# Designing a minibinder against a HEAT repeat protein

The target is a HEAT repeat domain-containing protein from Okeania sp. KiyG1.

Target sequence, possibly a single domain: MCIRQTAVVELGICWQHDPETIAIIKKVAMSDRSFYVRQTALELFALLGKNDPCAVIMLKKLAESDDNFYVRRSAIQQLALGWHDEPEMFEFFCDRAYCDPFVREEEWEDNPRQTALEAIIEQYQGNTQIFQILSDRTENDLDEQVQKFALKILKGF

Starting binder: SPEEEYFGMKITQNISAVQSAMRYMADLALDLRAEGINPTEEELFEAFHKVFKRVFKKIEGVDPDSELVEQQIKKFFEQLKAYLAQQ

The predicted pose of the binder on its target:
């Protein structure tokens, strides 16, 4: 484990109630050069900073703009778990499901567009748009794994 | 040893890729089982080894042909086998 990651985890474990701890974790999530450190920090932030007034803005920025797909996927997951009730979050996940730039290089990679679809399905059951969203992704997503995922869910309708 | 410690650090720094590949192999094996297809241990290891050689090839600073990589792939495979035995 690299020194910066160990330091962030130790801050979260040992100093979670110190306001400076949250500020440091946020800075690390937004700016560390290592995607793994950014991912660790954002996940720790989601655990410790649920009441932070900038949480939605920061996590949305990571989900939209981080150059690493693991970080974008993790930000989508954390928004779905902790902030799915925020205004316009459904529309945000739809945008991520349509627009994330991921290009598959390996079969086991986790496509952030699929992560956004999972968030939609899990958190917004009963939304009348879900069928149309899944139909679109079955037909139009460039990643065959996303197409197959969307089709599998449609077949369970 | 310092070499082993460095190698462990590189795995930790890339744990998301390792975990994704492990989940992929586990899901593949369970899907085959559900279809009544039961590869031999040797067949499963050959597929597993190919996947993990590609995982390590993408880790900067790690020689994918090293003995440490081969030993680690075998350790991960034992973890997969233990998981599948519990399913």
């Amino acid at each position: 484990m690299c020194i910066r990651q160990t330091a962030v985890v130790e801050l979260g474990i040992c100093w979670q109630h110190d306001p400076e701890t949250i500020a440091i974790i946020k800075k690390v999530a937004m700016s560390d050069r290592s995607f793994y450190v950014r991912q660790t920090a954002l996940e720790l932030f989601a655990l410790l900073g649920k009441n932070d007034p900038c949480a939605v803005i920061m996590l949305k920025k990571l989900a939209e703009s981080d150059d690493n797909f693991y970080v974008r996927r993790s930000a989508i997951q954390q928004l779905a778990l902790g902030w799915h009730d925020e205004p316009e979050m459904f529309e945000f996940f739809c945008d991520r499901a349509y627009c994330d730039p991921f290009v598959r290089e390996e079969e086991w990679e986790d496509n952030p567009r699929q992560t956004a679809l999972e968030a939609i399905i899990e958190q917004y059951q009963g939304n009348t748009q879900i069928f149309q969203i899944l139909s679109d992704r079955t037909e139009n997503d460039l990643d065959e794994q996303v197409q197959k995922f969307a089709l599998k869910i449609l077949k369970g309708f | 040893s310092p070499e082993e410690e460095y190698f462990g650090m590189k795995i930790t720094q890339n744990i998301s890729a390792v975990q994704s590949a492990m989940r992929y192999m586990a899901d593949l094996a369970l899907d085959l089982r559900a279809e009544g297809i039961n590869p031999t241990e040797e067949e499963l290891f050959e597929a597993f080894h190919k996947v993990f050689k590609r995982v390590f090839k993408k880790i900067e600073g790690v020689d994918p042909d090293s003995e440490l990589v081969e030993q680690q792939i075998k350790k991960f495979f034992e973890q997969l086998k233990a998981y599948l035995a519990q399913q």

All structures here are computer models, and all effects on binding are predicted from them rather than measured.

## 1. What does R54L do to the starting design?

R54L is predicted to impair binding. Arg54, on the binder's second helix, forms a salt bridge with target Glu106 and rests against target Trp108. Leucine cannot pair with the acid, which may be why this design has no reliable placement on the target. The starting design remains the running best.

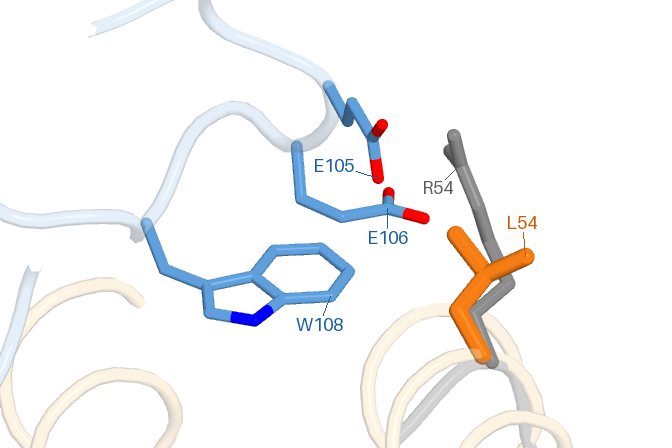
R54L overlaid on the earlier pose, with the old side chain in gray, the new one in orange, and target Glu105, Glu106 and Trp108 in blue. The close-ups each come from a single predicted structure, whose polar contacts are dashed; the discussion ignores those that don't recur across predictions.

## 2. How does A21S fare?

A21S is predicted to be deleterious and is dropped. Ala21, on the binder's first helix, sits against target Trp108. Serine's hydroxyl may be poorly suited to that nonpolar contact, though the modelled complex is too uncertain to show this.

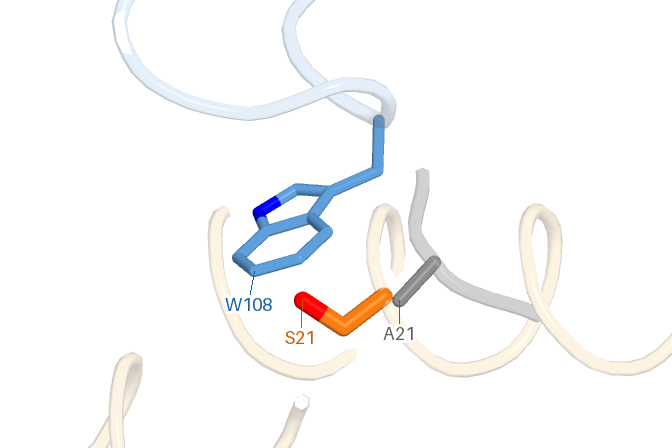
A21S beside target Trp108.

## 3. What about A21K at the same position?

A21K is also expected to reduce affinity, so Ala21 stays. No dependable pose emerges. Lysine is long and charged, and together with serine it suggests that a small, nonpolar side chain suits this spot beside target Trp108.

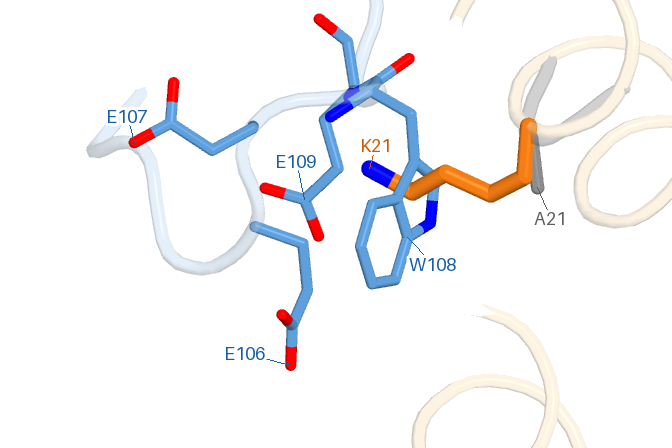
A21K overlaid on the earlier pose, near target Glu106, Glu107, Trp108 and Glu109.

## 4. How does R54H compare with the running best?

R54H is predicted to impair binding and is set aside. Its position on the target is uncertain. Histidine is shorter than arginine and mostly uncharged at neutral pH, so, like leucine, it probably gives up the salt bridge to target Glu106.

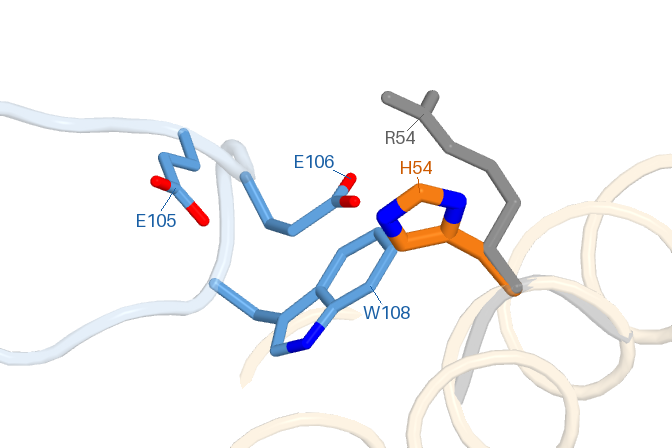
R54H superimposed on the earlier pose, with target Glu105, Glu106 and Trp108.

## 5. What is the effect of M9Q?

This replacement is predicted to be deleterious and is not kept. Met9, on the binder's first helix, only grazes target Cys2, yet the design with polar glutamine cannot be placed with confidence. So slight a contact does not explain the result.

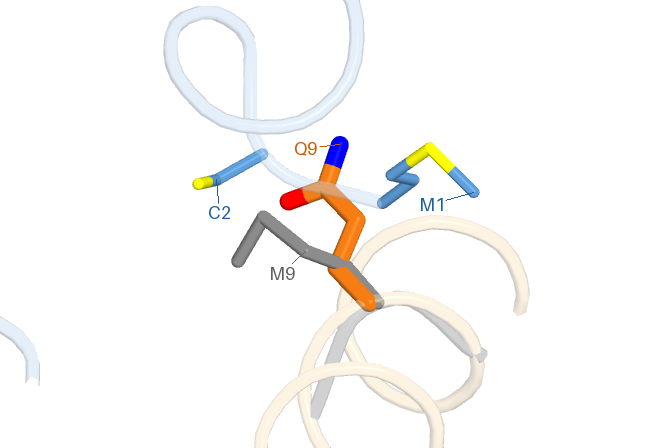
M9Q overlaid on the earlier pose, near target Met1 and Cys2.

## 6. What happens with Q13Y?

Q13Y is expected to reduce affinity, leaving the running best unchanged. Gln13, on the first helix, lightly brushes target Cys2, Phe35 and Tyr36. A bulky aromatic ring may not fit there, but there is no trustworthy pose to confirm crowding.

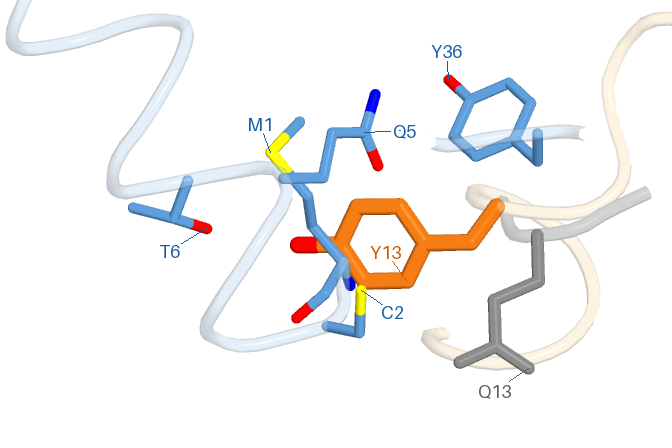
Q13Y laid onto the earlier pose, among target Met1, Cys2, Gln5, Thr6 and Tyr36.

## 7. How does V51M change the prediction?

V51M is predicted to improve binding, and this design becomes the running best. At this second-helix position, both valine and methionine lie against target Trp108. The longer, more flexible methionine may fit the ring better. The gain comes even though binder Lys58 loses its salt bridge to target Glu109.

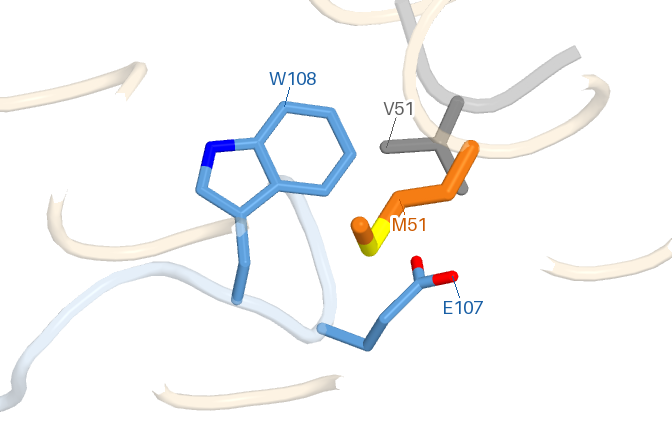
V51M beside target Glu107 and Trp108.

## 8. What does S16D do?

S16D is predicted to be strongly deleterious and is discarded. Ser16, on the first helix, hydrogen-bonds to target Gln39 and sits against target Tyr70. The aspartate design finds no convincing pose. Aspartate cannot donate a hydrogen bond as serine can, and partly burying its charge beside an aromatic ring is likely to be costly.

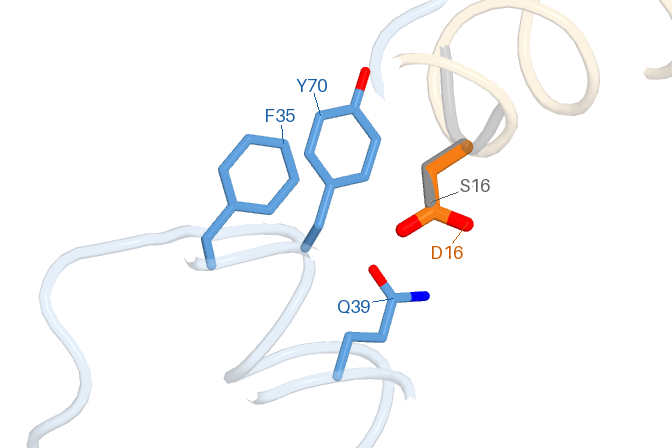
S16D overlaid on the earlier pose, with target Phe35, Gln39 and Tyr70.

## 9. How does V55L fare?

V55L is expected to enhance affinity greatly, and it joins V51M in the running best. This second-helix residue contacts target Trp108 before and after the replacement. Leucine is one carbon larger and branches farther from the backbone, so it may fill the space beside the ring better. It also favors helices more than valine does, which could contribute.

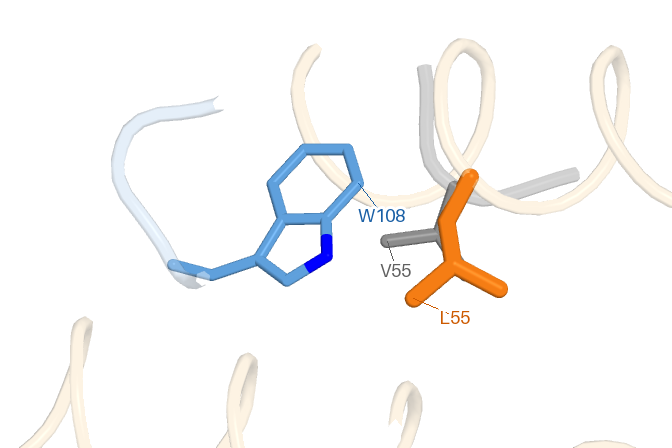
V55L beside target Trp108.

## 10. What follows from S20G?

S20G is predicted to be beneficial and is carried forward. Ser20, on the first helix, leans on target Trp108 and hydrogen-bonds to target Asp110, whereas glycine only skims both. Elsewhere on the binder, Lys58 gains contact with Trp108 and Tyr24 loses it. Removing the side chain may let the tryptophan settle toward the second helix, outweighing the lost hydrogen bond.

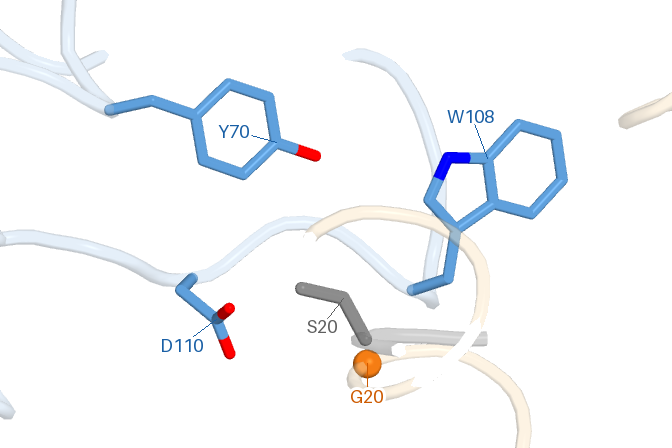
S20G with target Tyr70, Trp108 and Asp110.

## 11. What is the effect of Y24F?

Y24F is predicted to impair binding, so Tyr24 stays on the first helix. Phenylalanine keeps tyrosine's contact with target Glu107 and adds one with target Gln145, so the contacts do not account for the decline. The tyrosine hydroxyl may simply suit these polar surroundings better.

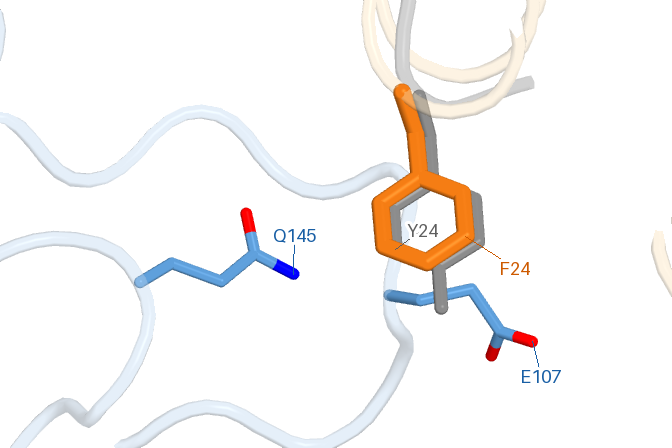
Y24F with target Glu107 and Gln145.

## 12. What about Y24K?

Y24K is expected to reduce affinity sharply and is not adopted. Lysine might seem a natural partner for target Glu107, but the design cannot be positioned reliably. Since phenylalanine costs less, the aromatic ring probably provides packing that a positive charge cannot replace.

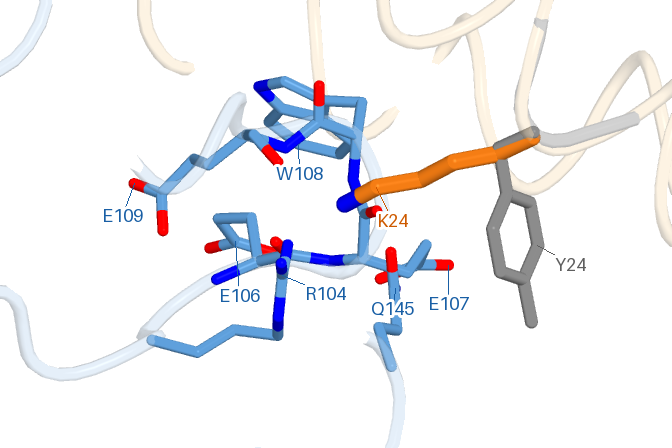
Y24K overlaid on the earlier pose, near target residues including Glu107, Trp108 and Gln145.

## 13. How does L55V compare with the running best?

Restoring valine is predicted to be strongly deleterious, so Leu55 is retained. Valine still reaches target Trp108 but presumably fits it less closely. Leucine's advantage therefore holds with either serine or glycine at binder position 20.

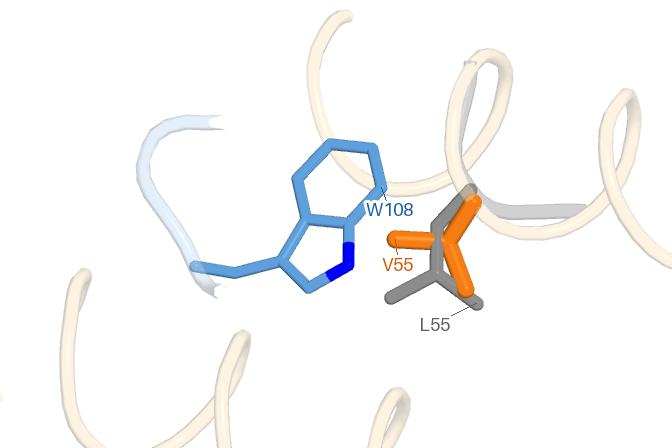
L55V beside target Trp108.

## 14. What happens with R23A?

R23A is predicted to impair binding and is dropped. Arg23, on the first helix, forms a salt bridge with target Asp110 while lying near the positive charge of target Arg73. Alanine makes no lasting contact with the target. The salt bridge appears to be worth more than any relief from repulsion.

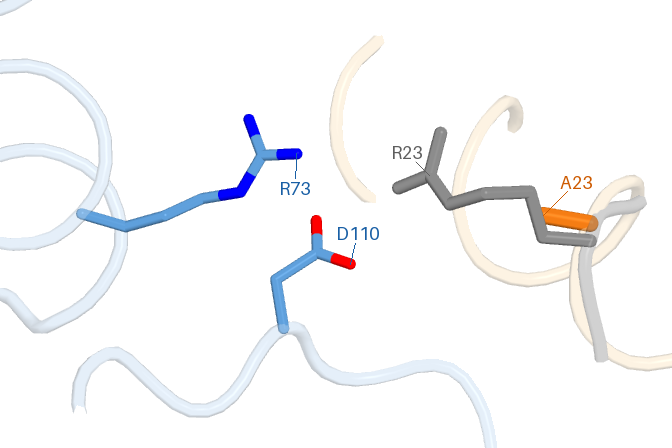
R23A with target Arg73 and Asp110.

## 15. What does M9L do?

M9L is predicted to be roughly neutral, and the running best keeps Met9. In that design, methionine has no consistent contact with the target, and leucine just brushes target Cys2. Exchanging nonpolar side chains at the edge of the interface seems to matter little here.

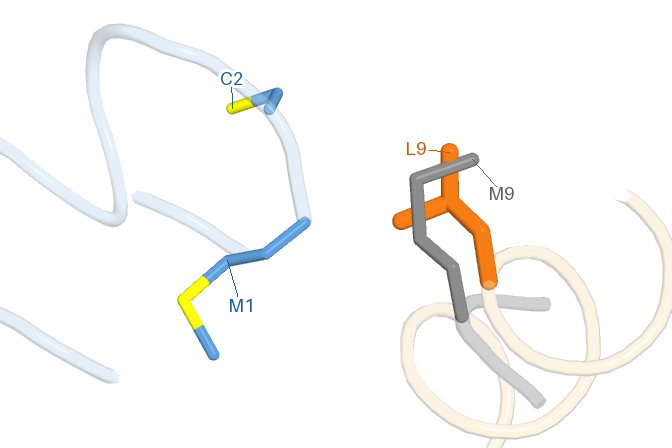
M9L near target Met1 and Cys2.

## The final design

The best design overall carries S20G/V51M/V55L and is predicted to bind far better than the starting design.

Final binder: SPEEEYFGMKITQNISAVQGAMRYMADLALDLRAEGINPTEEELFEAFHKMFKRLFKKIEGVDPDSELVEQQIKKFFEQLKAYLAQQ

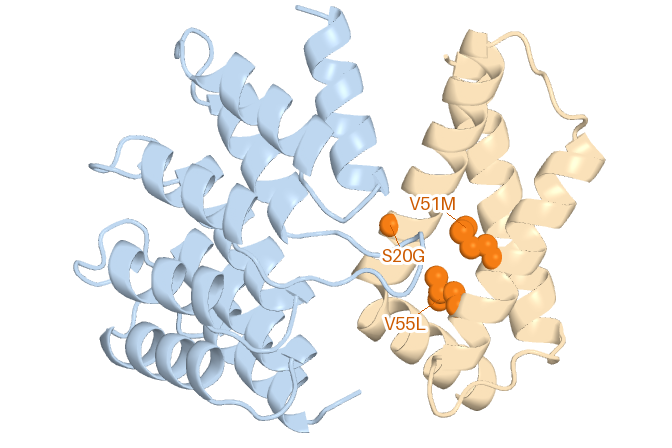
The final complex, with the target in pale blue, the binder in pale orange, and side chains that differ from the start as orange spheres.

## What this target wants from a binder

Above all, the predictions favor a well-fitted, nonpolar surround for Trp108, which lies in a target loop. On the binder's second helix, Met51 and especially Leu55 are preferred to valine. On the first helix, small residues are preferred: Gly20 and Ala21.

The acidic residues of the same target loop call for positive partners. Binder Arg54 pairs with Glu106 and Glu107, Lys58 with Glu106, and Arg23 with Asp110. At binder position 24, however, the predictions favor tyrosine against Glu107, with both its ring and its hydroxyl.

Against the target's helices, the models favor a small, uncharged hydrogen-bonding residue, binder Ser16, next to Gln39 and Tyr70. Binder Gln13 rests on target Tyr36 in the final complex. Binder Asp31 forms salt bridges with target Lys148 and Lys152, although no replacement tests its contribution or that of Lys58.

The predictions argue most strongly against aspartate at binder position 16, lysine at 24 and valine at 55. They also disfavor giving up Arg23 or Arg54, placing a polar or charged residue at 21, and introducing tyrosine at 13 or glutamine at 9.